The target is a YafQ family toxin of a type II toxin-antitoxin system from Prevotellaceae.

Target sequence (residues cited without a prefix): MELKVTTQFKKDLKRYKHHVNLMNSLEIVLCRLQEEGEVAPEYLPHPLRGDYKDCMECHVMDDFLLIWFDKSEPVIKLLRLGSHAELFGKGKKK

Starting antibody Fv (heavy chain H: and light chain L:, each numbered sequentially): VH: EVQLVESGPGLVQPSQSLSITCTVSGFSLTDNDIHWVRQSPGKGLEWLGVIKSGGNINYNAAFISRLSITKDNSKSQVFFKMNSLQPNDTAVYYCDRMISDYVDQGYWGQGTLVTVSA VL: DVLMTQSPLSLPVSLGDQASISCRSSQTDDLQEFFSYLEWYLQKPGQSPKLLIYKESNRSYGVPDRFSGSGSGTDFTLKISRVEAEDLGVYYCFQKLLRQSTFGGGTKLEIK

Here is the predicted structure of the unmutated complex.
């Protein structure tokens, strides 16, 4: 699989670049996603609905989620990285 | 004490396969990645690939068609196989445990010279 | 494919000189840039390579503070503030990426 990033994903990465534990876990998740087109079950992957129709989500670590679009094989688009509250919570506009 | 020891054939005929065994001690293959690197007079150091602790493998793209890396965690051995050798594959072949977030010091084997006769 | 271009190929010095070695990566993928790690190795004659610097600027165990690494993205530099005889040999940069890793071509540090 080929991983592509959006402008927003680059901003999300830049925001969290210095979060060492998150970046280490994200590397493991992204390597498997690139190799196999899926993430390991311990990261709890599942499909999303609504604004993220046709997207997948997983838990990179307790507070942090990765969202990607996988309907464009052999390409996977990385969309968002952030806390549940940041991506879906009351602190953000709908 | 951490050690890596490569064992290979020394001399290989053109078009034949190379097999090298890396035997490790002082650490577990279930917790550590093993990299393969070679060094030749014409090309210096070349990274060939890595077998990850979990068993997944990344190959150098230039070698992926003729290279196979496997391991036996219970024997503490990593197996390197490369097909279709030519004289320019003559090199010293290393296995190594590189530094990582979980490994504070890199360890290289002594290397094994493989000569492909002209 | 990623190339690491290392310069100079040969660096003659007098003992006590400053030395500077550079590496440039052809890698331009934004995702790979965030996960790139750069290392520097010294190989003395008859020995396996030994790690000097990891993650661009961190000295490995036992490496003297006259060695310093810098840079990010595509451009990286190793500096030696005062060259000693034990510093002579061939220096290699090594870039780790998500799936691929690449050595530079080497720089021979030798007495002029």
């Amino acid at each position: 699989m080929e991983l592509k990033v959006t402008t927003q994903f680059k901003k999300d990465l830049k925001r969290y670049k210095h979060h060492v534990n998150l970046m280490n876990s994200l590397e493991i998740v992204l390597c498997r996603l690139q190799e196999e087109g899926e993430v390991a079950p311990e990261y709890l992957p599942h499909p999303l609905r609504g604004d993220y129709k046709d997207c997948m989500e997983c838990h990179v670590m307790d507070d942090f989620l990765l969202i990607w679009f996988d309907k464009s094989e052999p390409v996977i688009k990385l969309l968002r990285l952030g806390s549940h509250a940041e991506l879906f919570g009351k602190g953000k506009k709908k | 004490e951490v050690q890596l020891v490569e064992s290979g054939p020394g001399l290989v005929q053109p078009s034949q396969s190379l097999s090298i065994t890396c035997t490790v001690s002082g650490f577990s293959l279930t917790d550590n990645d093993i990299h393969w690197v070679r060094q030749s007079p014409g090309k210096g150091l070349e990274w060939l690939g890595v077998i990850k602790s979990g068993g997944n493998i990344n190959y150098n793209a230039a070698f992926i068609s003729r290279l196979s890396i496997t391991k036996d965690n219970s024997k503490s051995q990593v197996f390197f196989k490369m097909n279709s050798l030519q004289p320019n594959d003559t090199a010293v072949y290393y296995c190594d445990r590189m530094i990582s977030d979980y490994v504070d010091q890199g360890y290289w084997g002594q290397g094994t010279l493989v000569t492909v006769s002209a | 494919d990623v190339l690491m271009t290392q310069s100079p190929l040969s660096l003659p010095v007098s003992l006590g000189d400053q030395a500077s070695i550079s590496c440039r990566s052809s890698q331009t993928d934004d995702l790979q840039e965030f996960f790139s790690y750069l290392e520097w190795y010294l190989q003395k004659p008859g020995q396996s390579p030994k790690l000097l610097i990891y993650k661009e600027s961190n000295r490995s165990y036992g490496v003297p503070d006259r060695f310093s690494g810098s840079g990010s993205g595509t451009d990286f530099t190793l500096k030696i503030s005062r060259v000693e005889a034990e510093d002579l040999g061939v220096y290699y940069c090594f870039q780790k990426l998500l799936r691929q890793s690449t050595f530079g071509g080497g720089t021979k540090l030798e007495i002029k």

All structures and outcomes here come from computational prediction, and real binding may differ.

With H:S53V/H:G54L/L:D30E in place, the target is predicted to be engaged better than by the starting design. In CDR-H2, neither old residue makes steady contact, whereas H:V53 grazes N24 and H:L54 packs against the helix residues N24 and I28. In CDR-L1, the longer L:E30 keeps the salt bridge to K10 and rests on V5. The pose shifts, and H:K52 pairs with E27. Added nonpolar contact may help, though no swap is isolated. This variant becomes the reference, the design to beat.

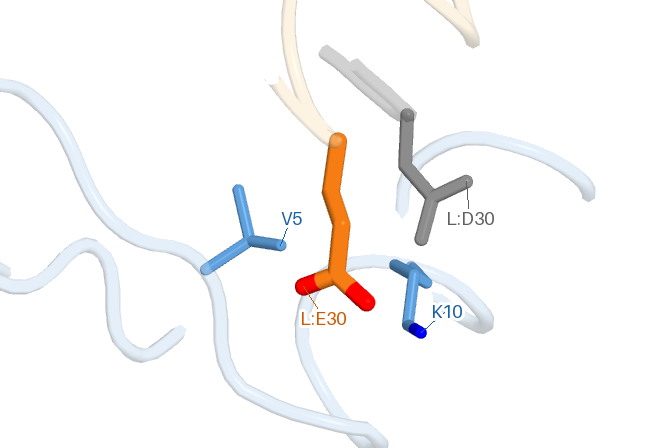
L:D30E near V5 and K10, with the old side chain gray, the new one orange and target residues blue. The close-ups each come from a single predicted structure, whose polar contacts are dashed; only those that persist from model to model count as bonds in the text.

Predicted binding after L:L98V is greatly reduced. The CDR-L3 leucine lies against E27 and C31, but with valine the complex cannot be placed reliably. Since this is the only swap, the site probably needs leucine's reach and shape, which a shorter, beta-branched side chain lacks.

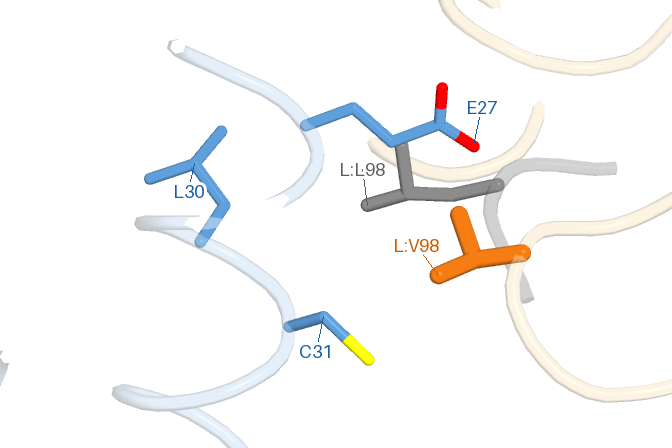
L:L98V with target residues E27, L30 and C31.

Where H:K52Y/L:F34L is made, the expected affinity falls sharply. Tyrosine removes the charge that pairs H:K52 with E27, while leucine replaces a CDR-L1 ring resting on L13, K14 and K17. No dependable pose emerges, and either loss could be responsible.

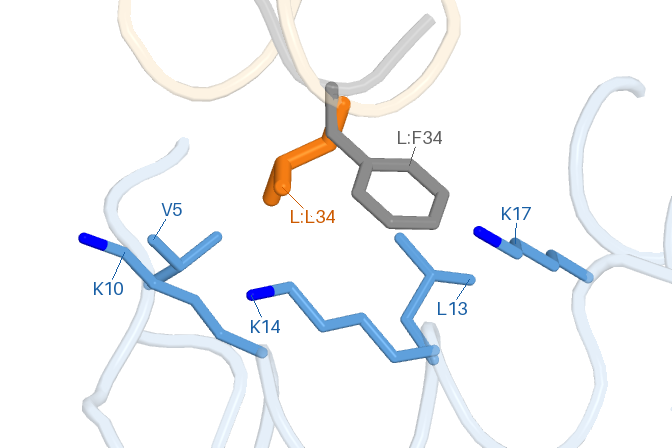
L:F34L with target residues V5, K10, L13, K14 and K17.

The sequence containing L:F34W/L:L98P is predicted to bind far more loosely. Tryptophan brings a larger ring to the L13, K14 and K17 patch, and proline shortens the side chain facing E27 and C31 while constraining the loop. The modelled complex is too uncertain to show new contacts, so poor fit is only an inference.

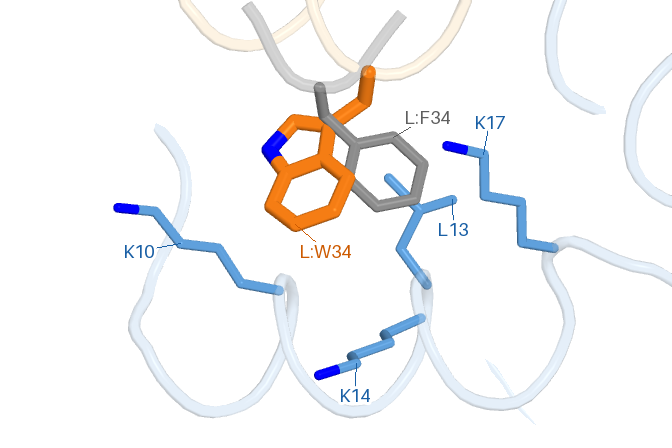
L:F34W with target residues K10, L13, K14 and K17.

The H:L54Y/L:R99I variant is expected to bind much less tightly than the reference. H:Y54 keeps I28 but loses N24. In CDR-L3, L:I99 packs on C31, Q34 and E35, yet cannot form the arginine's salt bridge to E35. Nonpolar contact may be a poor substitute at this polar end of the helix, although the tyrosine could also be costly.

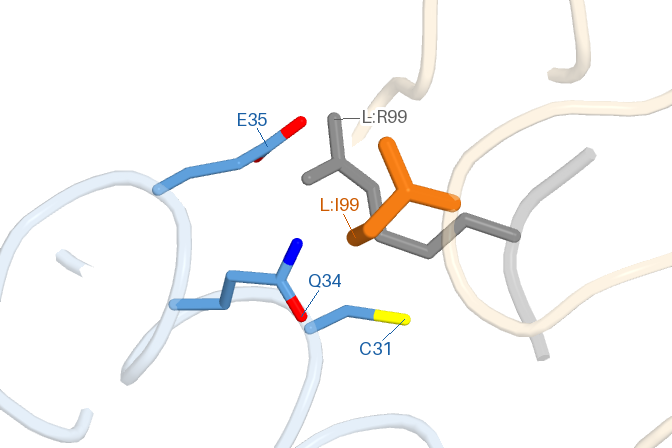
L:R99I with target residues C31, Q34 and E35.

With H:V53N/H:L54Y/L:F34Q in place, modelled engagement is worse than the reference's. H:N53 hydrogen-bonds to N21 and N24, which H:Y54 also contacts, giving up I28. L:Q34 packs on K10 and L13 and makes a backbone hydrogen bond with K17. The pose shifts, and L:L31 leaves V5 and L78. The new hydrogen bonds apparently do not repay the lost nonpolar packing.

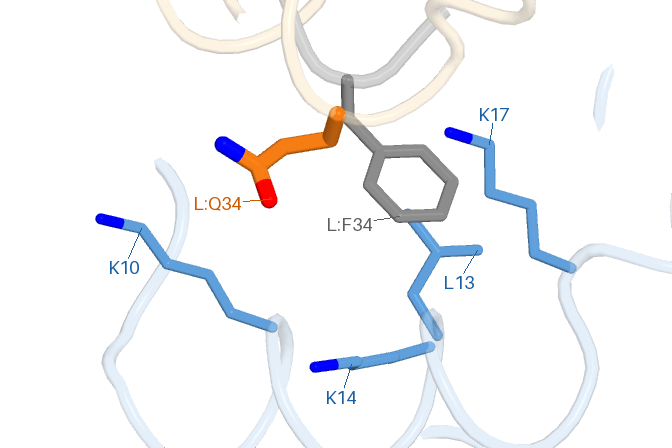
L:F34Q with target residues K10, L13, K14 and K17.

Binding after L:L31W/L:L98I/L:R99W is computed to be much weaker. In CDR-L1, L:W31 retains L3, V5 and L30 but loses L78. L:I98 holds E27 but not C31, consistent with a need for leucine's shape. L:W99 covers L30, C31 and Q34 at the expense of the E35 salt bridge. Each swap sacrifices something, so the cost cannot be assigned to one.

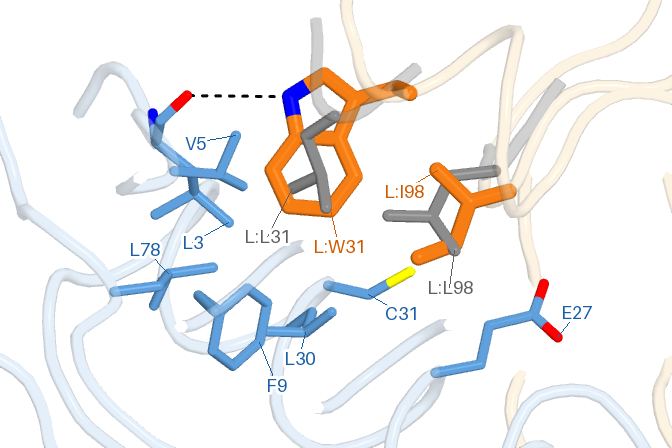
L:L31W and L:L98I with target residues L3, V5, F9, E27, L30, C31 and L78.

Where H:D101L/L:Q32R is made, predicted affinity climbs. In CDR-H3, the aspartate has no steady partner in the reference, whereas leucine packs on the loop residue K17, whose long hydrocarbon stem can support such contact. In CDR-L1, L:R32 loses the glutamine's faint touch on Q34. Meanwhile H:Y102 gains M23, L:E30 moves its salt bridge from K10 to K4, and L:L31 leaves L3 and V5. The extra CDR-H3 packing is a plausible cause, and both swaps enter the reference.

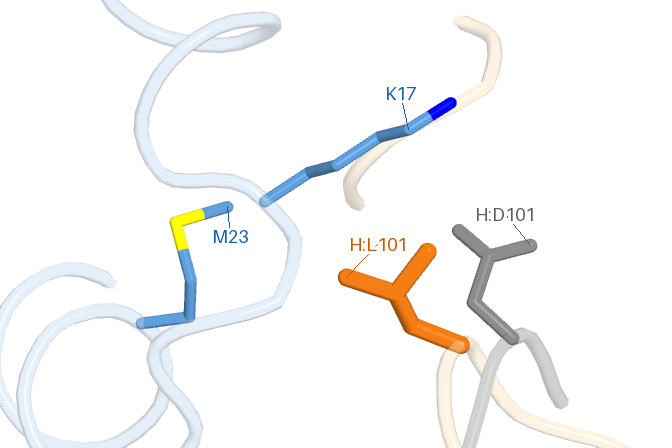
H:D101L with target residues K17 and M23, the old binder laid onto the new pose.

The sequence containing H:L54Y/L:F34E/L:F35Y is expected to bind far more loosely, and it yields no trustworthy pose. H:L54 gives way at N24 and I28. Glutamate puts a charge where L:F34 packs on L13, K14, K17 and M23, and tyrosine adds a hydroxyl where its CDR-L1 neighbor L:F35 meets M23, L26, E27 and L30. Burying polar groups there may be costly, even with lysines nearby.

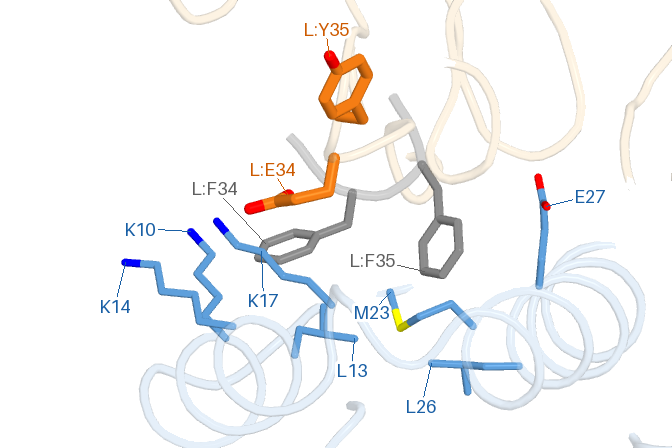
L:F35Y and L:F34E with target residues K10, L13, K14, K17, M23, L26 and E27, the variant laid onto the earlier design's pose.

For H:Y102W/L:L31I/L:R99K, the prediction is much weaker binding than the reference. In CDR-H3, H:W102 keeps V20 and M23 and adds H18, but loses the tyrosine's hydrogen bond to the K17 backbone. L:I31 exchanges L30 for V5. L:K99 forms a salt bridge with E35 but lacks the arginine's hydrogen bond to Q34. The lost hydrogen bonds may matter, and a positive charge at L:99 does not rescue this combination.

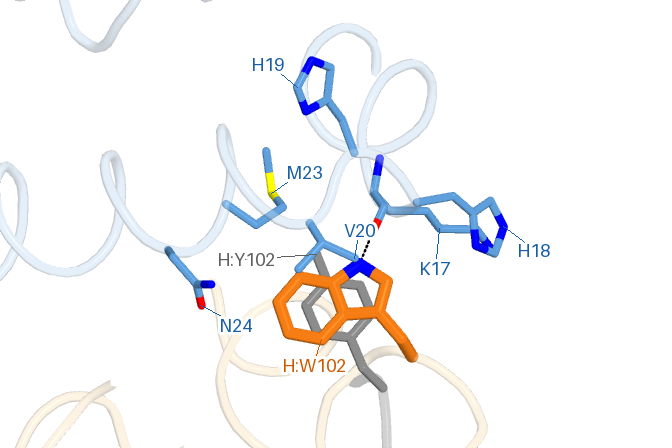
H:Y102W with target residues K17, H18, H19, V20, M23 and N24.

With H:V53L/L:E30L in place, predicted engagement is far worse, with no reliable placement on the target. H:V53 only brushes N24, but L:E30 packs along the strand, pairs with K4 and hydrogen-bonds to the V5 backbone. Leucine can make neither polar link, a likely cost, although added bulk at H:53 may contribute.

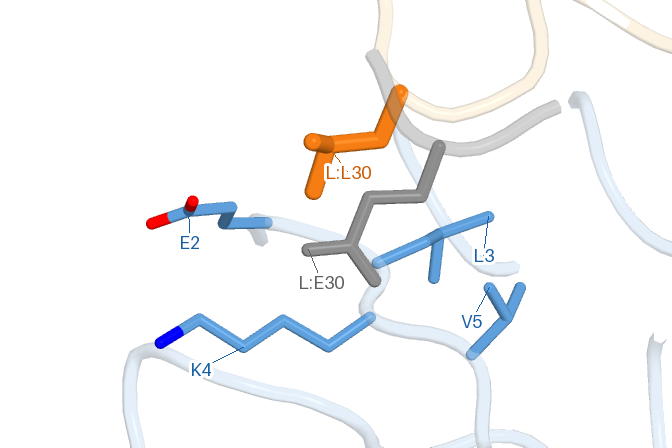
L:E30L with target residues E2, L3, K4 and V5.

Modelled binding after L:L38F is improved. Neither residue at this CDR-L1 position makes steady target contact. Elsewhere, H:L101 loses K17, H:Y102 loses M23 and L:R99 stops packing on Q34, so the contacts do not explain the gain. The ring might support the loop from within. This variant is now the reference.

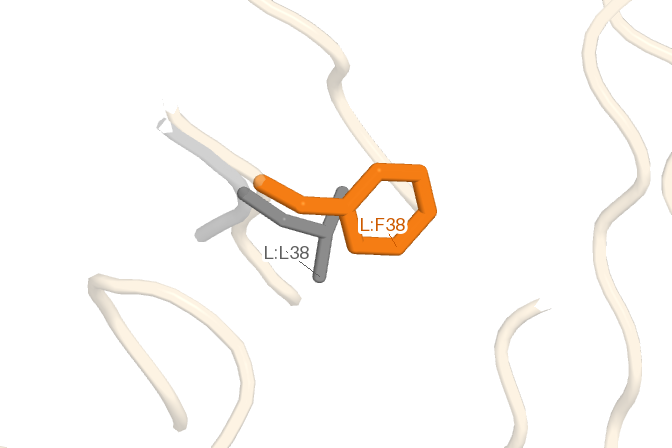
L:L38F, with no target residue close enough to be drawn.

Where L:E30L/L:R99L is made, the expected affinity drops. L:L30 packs on L3 and K4 but lacks the glutamate's hydrogen bond to the V5 backbone. L:L99 contacts C31, Q34 and E35 without the arginine's hydrogen bond to Q34. H:D33 also comes near the like-charged E27. Both swapped sites stay in contact, suggesting that packing alone is not enough.

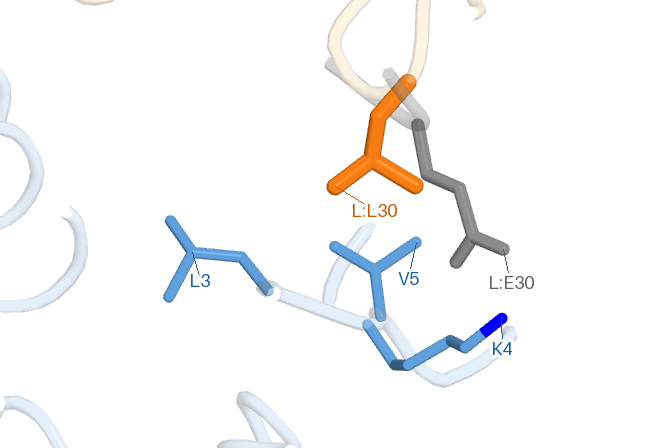
L:E30L with target residues L3, K4 and V5.

The sequence containing H:Y102H/L:F35L/L:R99G is predicted to bind far more loosely. Histidine shortens the side chain that reaches V20 and the K17 backbone, leucine replaces the ring spanning M23, L26, E27 and L30, and glycine removes the side chain at C31, Q34 and E35. With all three sites disturbed and no credible pose, their effects cannot be separated.

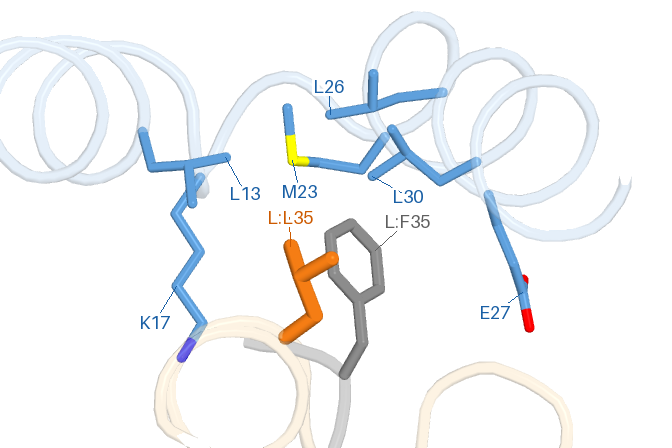
L:F35L with target residues L13, K17, M23, L26, E27 and L30.

The H:I99P/L:Y37G variant is computed to bind more tightly than the reference. Neither position, in CDR-H3 and CDR-L1 respectively, touches the target steadily before or after, so contacts offer no explanation. Proline may stiffen one loop while glycine gives the other room. Both swaps are kept.

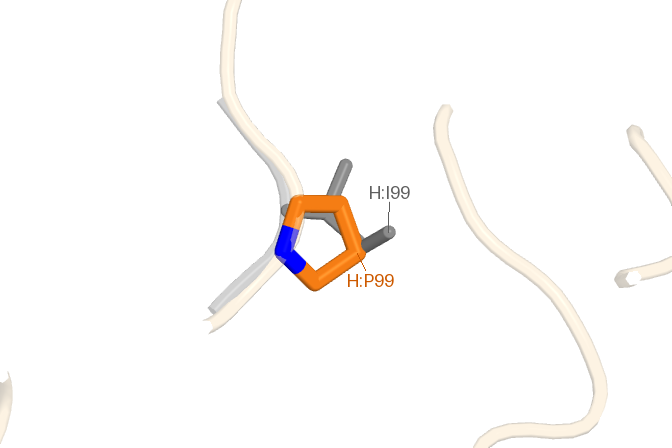
H:I99P, with no target residue close enough to be drawn.

The best design overall carries H:S53V/H:G54L/H:I99P/H:D101L and L:D30E/L:Q32R/L:Y37G/L:L38F. It is predicted to bind far better than the start, with a confidently modelled interface.

Final sequence: VH: EVQLVESGPGLVQPSQSLSITCTVSGFSLTDNDIHWVRQSPGKGLEWLGVIKVLGNINYNAAFISRLSITKDNSKSQVFFKMNSLQPNDTAVYYCDRMPSLYVDQGYWGQGTLVTVSA VL: DVLMTQSPLSLPVSLGDQASISCRSSQTDELREFFSGFEWYLQKPGQSPKLLIYKESNRSYGVPDRFSGSGSGTDFTLKISRVEAEDLGVYYCFQKLLRQSTFGGGTKLEIK

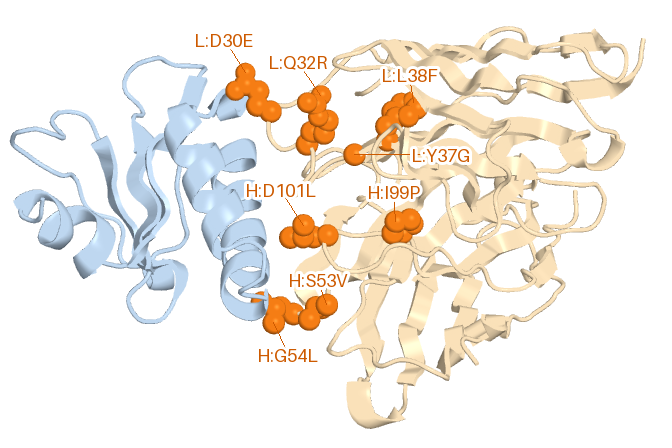
The whole final complex, with the target pale blue, the binder pale orange and side chains that differ from the start as orange spheres.

The predictions favor nonpolar packing across the target's helices. L:F34 covers L13, K14 and the adjoining K17, while L:F35 spans M23, L26, E27 and L30. Leucines fill out the interface: L:L98 on L30, C31 and Q34, H:L54 on N24 and I28 (which H:N56 also contacts), and H:L101 on M23. Around this core, they favor polar side chains with enough reach: L:E30 for K4 and the V5 backbone, H:K52 for E27, H:Y102 for the K17 backbone, and L:R99 for Q34, beside C31 and E35.

The modelled results argue against replacing either of these phenylalanines, putting tyrosine at H:54, or trading the polar anchors for nonpolar residues, although that evidence comes from combined swaps. The clearest single warning is against shortening L:L98. Loop positions with no steady target contact remain worth exploring, as the predicted gain from L:L38F shows.